User: How does this starting nanobody sit on its target, a NIPSNAP family protein from Phenylobacterium sp.?

Target: MIYELRIYEPVEGRTEALRDRLLNRAMPMMPDHRIEVVAAFTPTPDDGRVVYLCRFEDEDARAAAWAAFAADPRWKSLREETEVDGPLIKTMASTLMRSALSGADKF

Starting design: EVQLQASGGGFVQPGGSLRLSCAASGYTKNIKLIGWFRQAPGKEREFVSAISLRGGGNTYYADSVKGRFTISRDNSKNTVYLQMNSLRAEDTATYYCAPIYANFDADDDQYEKYWGQGTQVTVSS

Modelled complex:
Amino acid sequence: MIYELRIYEPVEGRTEALRDRLLNRAMPMMPDHRIEVVAAFTPTPDDGRVVYLCRFEDEDARAAAWAAFAADPRWKSLREETEVDGPLIKTMASTLMRSALSGADKF
Amino acid sequence: EVQLQASGGGFVQPGGSLRLSCAASGYTKNIKLIGWFRQAPGKEREFVSAISLRGGGNTYYADSVKGRFTISRDNSKNTVYLQMNSLRAEDTATYYCAPIYANFDADDDQYEKYWGQGTQVTVSS
């Protein structure tokens, strides 16, 4: 098992649009492409970012899963629709991780 | 830079079989997987299958083709194959092969620049 922590910083003024697209529209497509979202969060205090944790069998499974999602026409259409006035994401960070627990993860 | 060439398409009746080839040349060192994608007329491209180029050669399939298509590789020829069995009318498309890198991200607009010429598969009675 490998985990990926993804952190999106929105373009100024686009927090709600970014979170809506990710949480309510893109994330429901992710299981179709074997992207398992374990949890998603917004920071406290709220600074506009959105954070989510994915899990994959290994790094090759991760790469294949994101390639399949990127090729989904629903995602392509959604990104075009929501970015007519420019991008929603200012920065994105991705960190690949292994469990540090000596046993099954709590997720 | 890597060059990927898809070939082996053709006309076939429903229930028939075809074998596609994806020949790789150039610098392949950083490629994690080779993937097959397809685009039907009037539709967007979609994922079909992928194979890891290292290790045991793990394979990945879209649900619509699982059990009917088999991806394989011959590392001595730098070639990946897609064996397509039990073909259906909805499998009619142009098929492309493309590299999948470790740093691939769905937000990257540049992933399509690696797609070469496709090969046409037509399934018709």
């Amino acid at each position: 098992m490998i985990y990926e922590l993804r952190i999106y910083e929105p373009v100024e003024g686009r927090t709600e649009a970014l979170r809506d697209r990710l949480l309510n529209r893109a994330m429901p497509m992710m299981p179709d492409h074997r992207i398992e979202v374990v949890a998603a969060f917004t920071p406290t205090p709220d600074d506009g970012r959105v954070v989510y944790l994915c899990r994959f069998e290994d790094e090759d499974a991760r790469a294949a899963a994101w390639a399949a999602f990127a090729a989904d026409p629903r995602w392509k259409s959604l990104r075009e629709e929501t970015e007519v006035d420019g991008p929603l994401i200012k920065t994105m960070a991705s960190t690949l991780m292994r469990s540090a627990l000596s046993g099954a993860d709590k997720f | 830079e890597v060059q990927l060439q898809a070939s082996g398409g053709g006309f076939v009746q429903p229930g028939g079989s075809l074998r596609l080839s994806c020949a790789a040349s150039g610098y392949t060192k950083n490629i994690k997987l080779i993937g097959w994608f397809r685009q039907a007329p009037g539709k967007e491209r979609e994922f079909v299958s992928a194979i890891s180029l290292r290790g045991g050669g793990n394979t990945y399939y879209a649900d619509s083709v699982k059990g009917r298509f088999t991806i394989s590789r011959d590392n001595s020829k730098n070639t990946v194959y897609l064996q397509m069995n039990s073909l259906r009318a909805e499998d009619t498309a142009t098929y492309y092969c493309a590299p999948i890198y470790a740093n691939f991200d769905a937000d990257d607009d540049q992933y399509e620049k690696y797609w070469g010429q496709g090969t046409q598969v037509t399934v018709s009675s």

Advisor: It lies along an alanine-rich target helix, covering it with framework residues Phe37, Phe47 and Tyr60 and with CDR3. Binder Lys32 in CDR1 and Ser52 in CDR2 meet target Asp60, while CDR3 aspartates pair with target Arg6 and Arg79. Numbering is sequential along each chain. All structures and outcomes here are computed, with no experimental confirmation.

User: What does the first step, p.Leu33Phe, p.Asn58Glu and p.Tyr111Asn, do?

Advisor: It scores far below the start, which remains the incumbent. Binder Leu33 originally rests against target Asp60, Tyr111 against target Ala70, and Asn58 grazes target Asp58. The variant cannot be placed reliably, so its contacts offer no explanation.

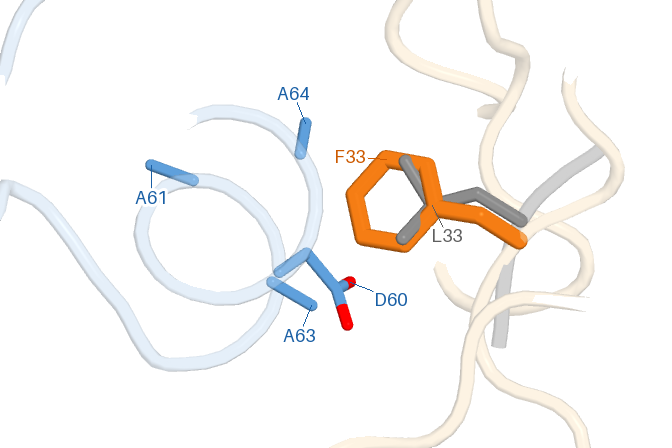
Binder p.Leu33Phe near target Asp60, Ala63 and Ala64, with the old side chain gray, the new one orange and target residues blue. Here and below, any dashes link polar atoms that lie close in one sampled model; some don't hold up in repeat predictions, and the text doesn't count them.

User: And p.Lys32Arg alone?

Advisor: This mutation is expected to help and is carried forward. Arginine keeps the salt bridge to target Asp60, though lysine's packing against target Glu59 and Asp60 goes. Nearby, binder Leu33 gains contact with target Ala63, and Ser52 settles against target Asp60. The broader charged group may seat these loops better.

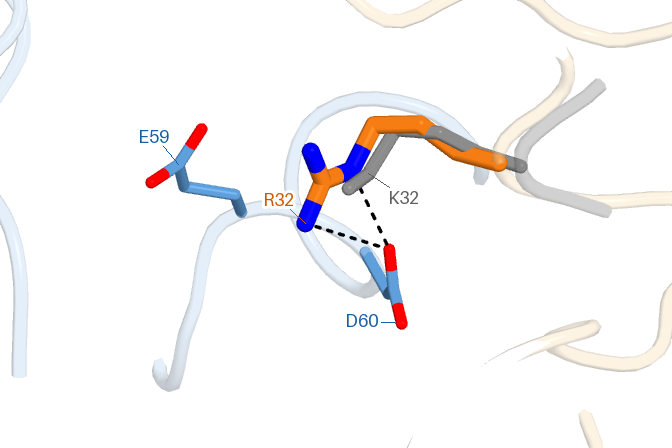
Binder p.Lys32Arg beside target Glu59 and Asp60.

User: What about p.Tyr101Trp with p.Asp107Glu?

Advisor: The pair scores below the incumbent. Binder position 101 only brushes target Ala63 either way. Glu107 reaches target Arg21, Trp75 and Ile89, but framework Glu44 loses target Pro73 and its salt bridge to Lys76, which may outweigh those gains.

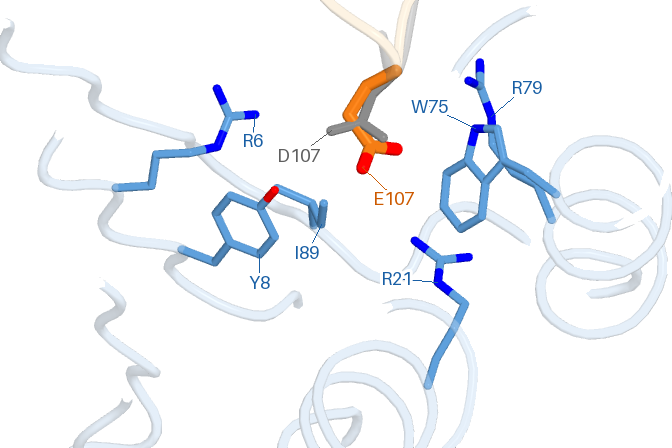
Binder p.Asp107Glu among target Arg21, Trp75, Arg79 and Ile89.

User: How do p.Arg54Tyr, p.Ala106Phe and p.Glu112Gln fare?

Advisor: They are expected to hurt. Binder Phe106 spreads across target Trp66, Phe69 and Trp75 but gives up alanine's backbone hydrogen bond to target Arg79. Binder position 54 loses a faint contact, and 112 stays peripheral. The ring may displace the loop, though its effect is not isolated.

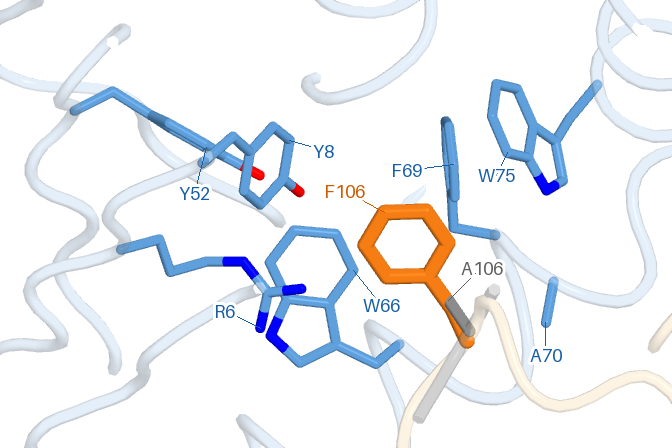
Binder p.Ala106Phe with target Trp66, Phe69, Ala70 and Trp75.

User: What comes of p.Arg32Lys with p.Ser52Tyr?

Advisor: The design scores far below the incumbent. Both original residues engage target Asp60, and the variant has no dependable placement. Since the starting design docks with Lys32, the likelier cause is bulky tyrosine replacing a small hydrogen-bonding serine.

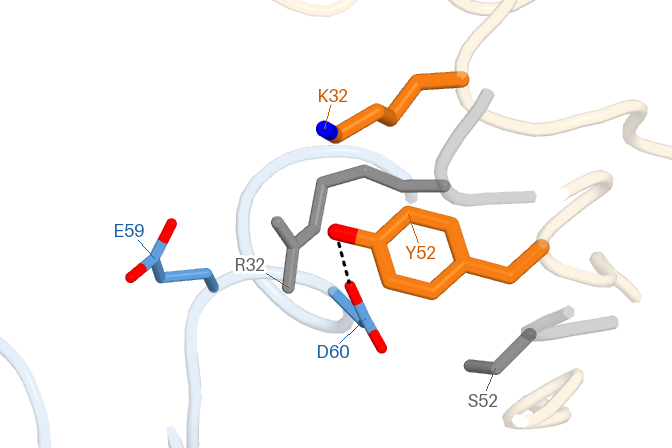
Binder p.Ser52Tyr and p.Arg32Lys near target Glu59 and Asp60.

User: And p.Asn58Val, p.Phe104Leu and p.Asp107Trp?

Advisor: Together they are expected to hurt. Binder Trp107 gains a broad hydrophobic patch including target Tyr8, Trp75 and Ile89. However, Leu104 keeps only target Ala67, losing Trp66 and Ala70, and binder Val58 makes no lasting contact. Added bulk at one position may loosen the loop at another.

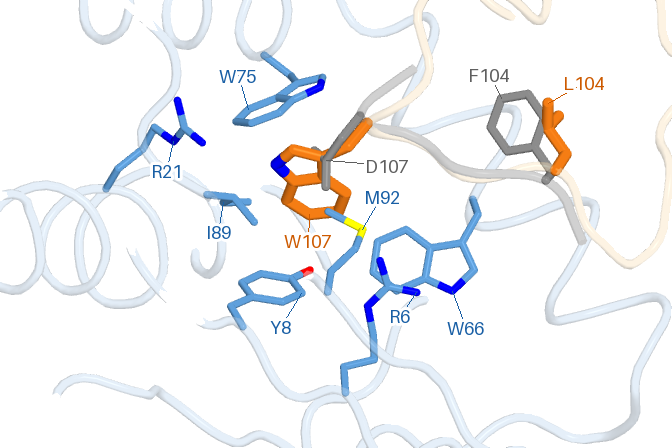
Binder p.Asp107Trp and p.Phe104Leu with target Tyr8, Trp66, Trp75 and Ile89.

User: What does p.Asp107Leu do by itself?

Advisor: It scores level with the incumbent, so Asp107 stays. Leucine preserves the backbone hydrogen bond to target Arg79 and adds nonpolar contact with target Tyr8, Trp75 and Ile89, without any net predicted benefit.

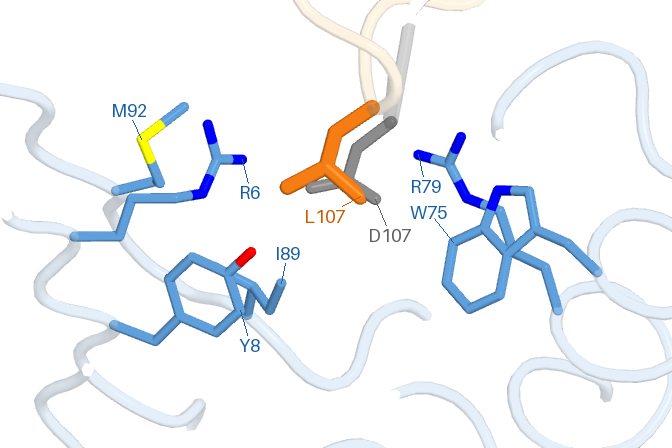
Binder p.Asp107Leu among target Tyr8, Trp75, Arg79 and Ile89.

User: How about p.Ser52Gly with p.Phe104Leu?

Advisor: This step is roughly neutral and is not kept. Binder Gly52 loses the hydrogen bond to target Asp60, and Leu104 loses target Ala70. A new backbone hydrogen bond from binder Ala106 to target Trp75 may partly compensate.

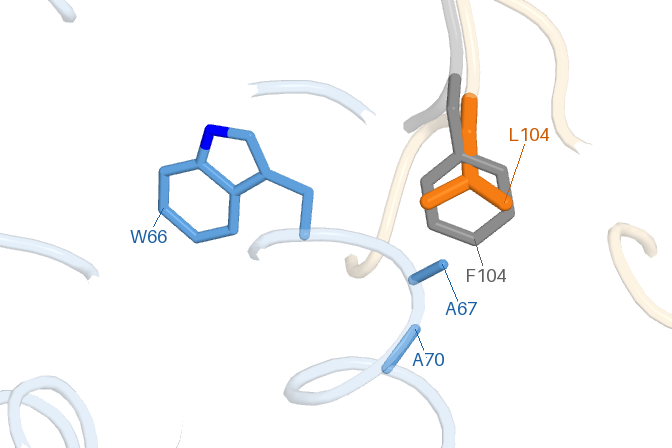
Binder p.Phe104Leu beside target Trp66, Ala67 and Ala70.

User: What happens with p.Asp105Thr, p.Ala106Gly and p.Glu112Phe?

Advisor: The trio scores above the incumbent and replaces it. Binder Thr105 forms a backbone hydrogen bond with target Arg6 and leans on Met92, which aspartate hardly reaches. Binder Phe112 covers target Ala70 and Ala71, where glutamate only skims Lys76, and Phe104 gains a backbone hydrogen bond to target Arg62. These gains apparently outweigh the looser contacts of Gly106 and the lost salt bridge between binder Asp109 and target Arg79.

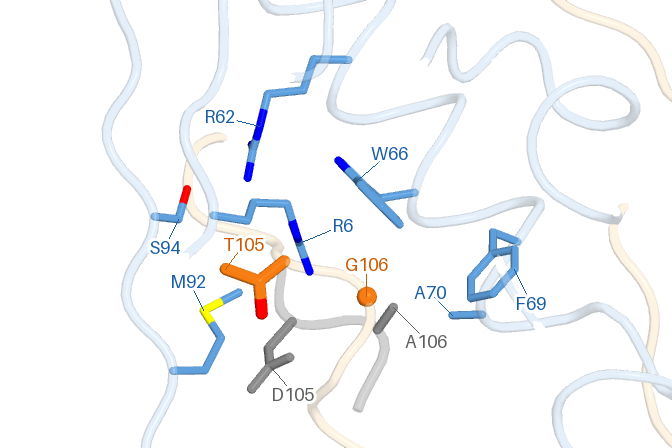
Binder p.Ala106Gly and p.Asp105Thr with target Arg6, Trp66, Ala70 and Met92.

User: And p.Leu33Trp with p.Thr105Tyr?

Advisor: They are expected to hurt badly. Binder Leu33 fits against target Asp60 and Ala63, and Thr105 against target Arg6 and Met92. With large rings at both positions, no trustworthy pose emerges. Crowding at either is plausible.

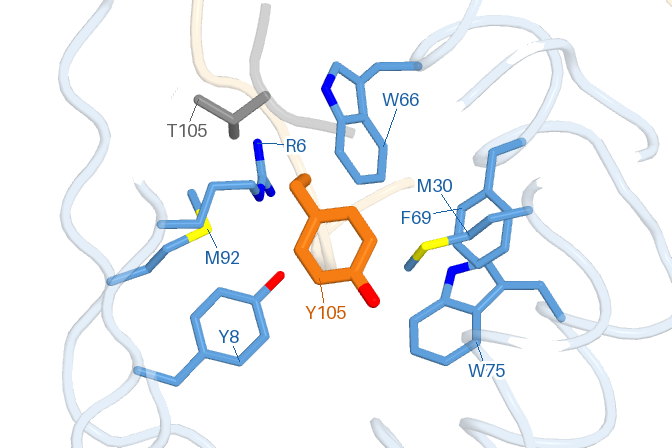
Binder p.Thr105Tyr near target Arg6, Tyr8, Trp66 and Met92.

User: What is the effect of p.Phe112Ile?

Advisor: It scores far below the incumbent. Isoleucine loses hold of target Ala70 and Ala71, and binder Glu44 slips off target Pro73. Hydrophobicity alone seems insufficient, as a short, branched side chain probably cannot reach the alanines that a flat ring covers.

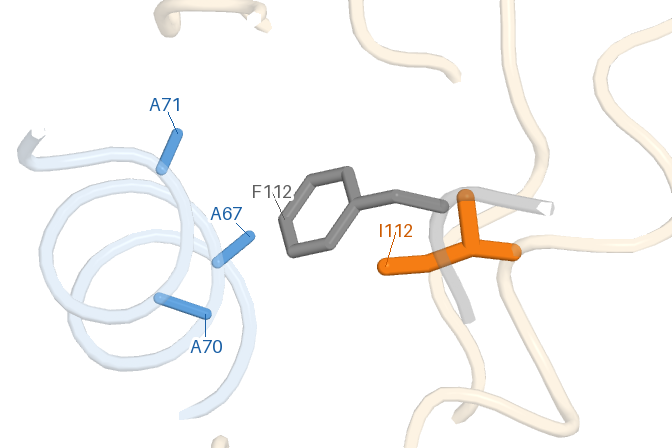
Binder p.Phe112Ile beside target Ala67, Ala70 and Ala71.

User: How do p.Phe104Val and p.Gly106Pro compare?

Advisor: They are expected to help, and both join the incumbent. Where glycine makes only glancing contact, Pro106 nestles against target Trp66, Phe69, Ala70 and Trp75, with a backbone hydrogen bond to Trp75. Val104 keeps target Trp66 and Ala67, trading Arg62 and Ala70 for Ala63. Binder Asp107 gains a salt bridge to target Arg6 and a hydrogen bond to Tyr8, while binder Thr105 now bonds to that arginine through its side chain. Proline may both fill the aromatic hollow and stiffen the loop, but the credit belongs to the pair.

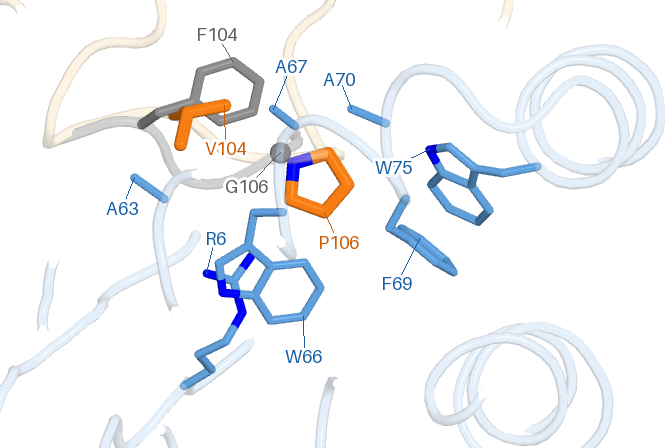
Binder p.Phe104Val and p.Gly106Pro with target Ala63, Trp66, Phe69 and Trp75.

User: What about p.Phe112Tyr?

Advisor: Tyrosine scores below phenylalanine. It hydrogen-bonds to the backbone of target Ala70 instead of lying across Ala70 and Ala71. Accommodating the hydroxyl probably costs more in nonpolar contact than the bond returns.

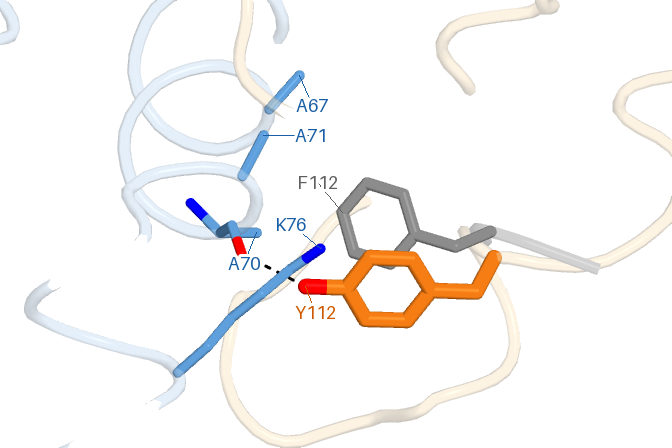
Binder p.Phe112Tyr near target Ala70, Ala71 and Lys76.

User: And p.Leu33Arg with p.Asp107Glu?

Advisor: This step is expected to hurt severely. Binder Glu107 keeps aspartate's contacts. Arg33 abandons target Ala63 and Ala64 and forms a salt bridge with Asp60, while binder Arg32 loses target Glu59 and Asp60. The neighboring arginines may compete for one acidic site.

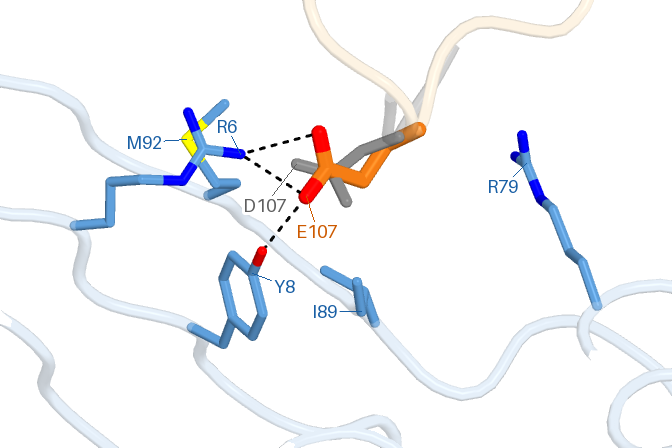
Binder p.Asp107Glu with target Arg6, Tyr8 and Arg79.

User: Where do p.Thr28Ser, p.Thr105Asp and p.Asp107Phe land?

Advisor: About even with the incumbent, which stays. Binder position 28 remains off the interface, and Asp105 replaces a hydrogen bond to target Arg6 with a salt bridge. Phe107 exchanges its polar bonds for wider packing, including target Trp75, Ile89 and Met92. The trades appear to balance.

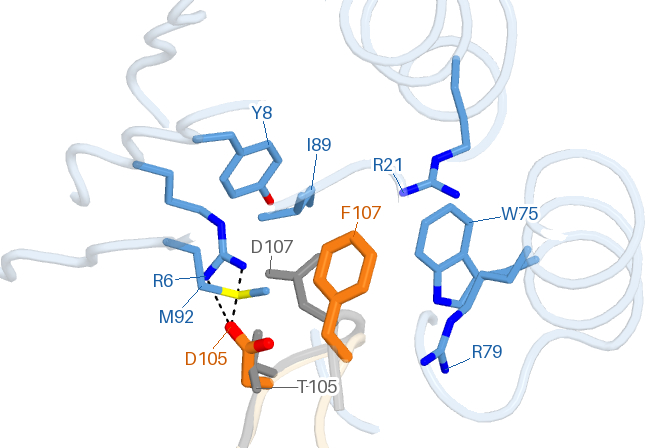
Binder p.Asp107Phe and p.Thr105Asp among target Arg6, Tyr8, Trp75 and Ile89.

User: What does p.Asp107Glu do alone?

Advisor: It makes essentially no difference and is not adopted. Glutamate reproduces aspartate's bonds to target Arg6, Tyr8 and Arg79. This points to p.Leu33Arg as the damaging partner in their earlier pairing.

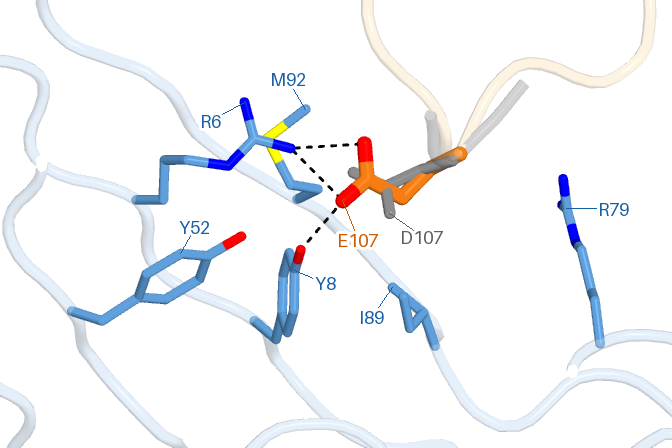
Binder p.Asp107Glu beside target Arg6, Tyr8, Arg79 and Met92.

User: And p.Arg32Pro, p.Ser52Trp and p.Asp107Glu together?

Advisor: They score far below the incumbent, and the docking becomes uncertain. Since Glu107 is tolerated alone, suspicion falls on the positions facing target Asp60. Proline removes the charge that pairs with target Glu59 and Asp60, and tryptophan may not fit in serine's space.

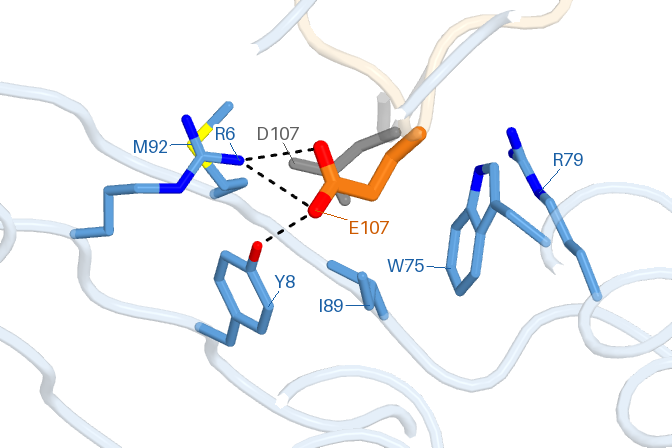
Binder p.Asp107Glu near target Arg6, Tyr8, Trp75 and Arg79.

User: How does p.Pro106Gly with p.Asp108Ile fare?

Advisor: The combination is expected to hurt. Binder Gly106 keeps the backbone hydrogen bond to target Trp75 but loses proline's packing. Ile108 reaches target Ala70, where aspartate only grazes Arg79, yet binder Thr105 and Asp107 lose their bonds at target Arg6 and Tyr8. This fits the idea that proline organizes its neighbors, although isoleucine could also disturb them.

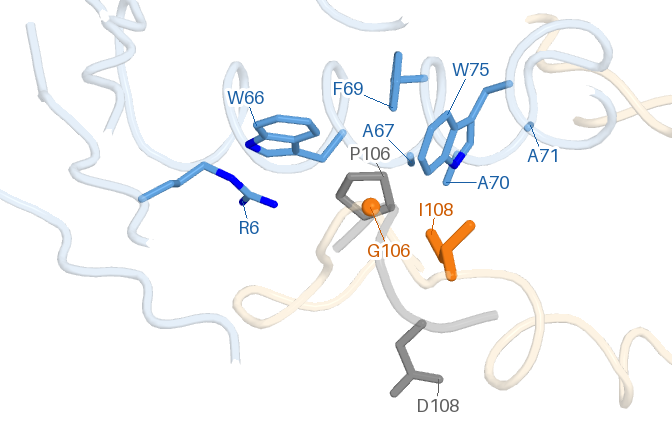
Binder p.Pro106Gly and p.Asp108Ile with target Trp66, Phe69, Ala70 and Trp75.

User: Which design is best overall?

Advisor: The incumbent carrying p.Lys32Arg, p.Phe104Val, p.Asp105Thr, p.Ala106Pro and p.Glu112Phe. It scores far above the start, and its interface is predicted with confidence.

Final design: EVQLQASGGGFVQPGGSLRLSCAASGYTKNIRLIGWFRQAPGKEREFVSAISLRGGGNTYYADSVKGRFTISRDNSKNTVYLQMNSLRAEDTATYYCAPIYANVTPDDDQYFKYWGQGTQVTVSS

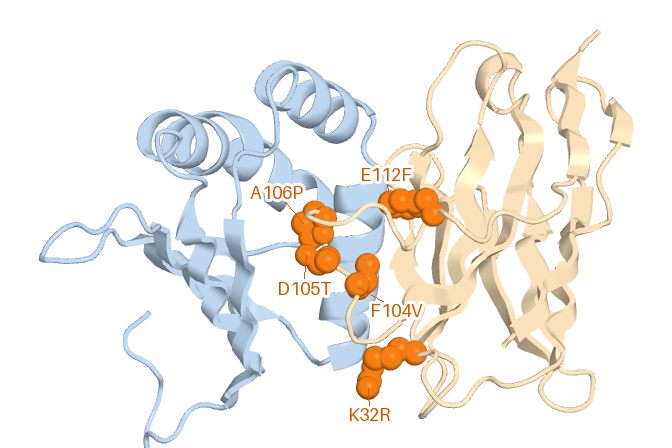
The final complex, with the target pale blue, the binder pale orange and side chains that differ from the start as orange spheres.

User: What does this target want from a binder?

Advisor: The predictions favor close nonpolar cover of its alanine-rich helix, flanked by polar anchors. On the binder, that means arginine at 32 for target Glu59 and Asp60, leucine at 33, a small residue at 52, and phenylalanine at 112 over target Ala70 and Ala71. They also favor compact Val104 together with Pro106 against the target's aromatic residues, and a polar partner at 105 for target Arg6. Binder Phe37, Phe47, Tyr60 and Ile100 complete the cover, while Glu44 and Asp63 pair with target Lys76 and Arg34. Binder position 107 is permissive, with glutamate and leucine each matching aspartate when tried alone.

The predictions disfavor designs with aromatics or arginine at 33, large rings at 52, or isoleucine or tyrosine at 112, though only the mutations at 112 are isolated. Designs with Phe106 or Trp107 also fall behind despite added contacts, so fit appears to matter more than bulk.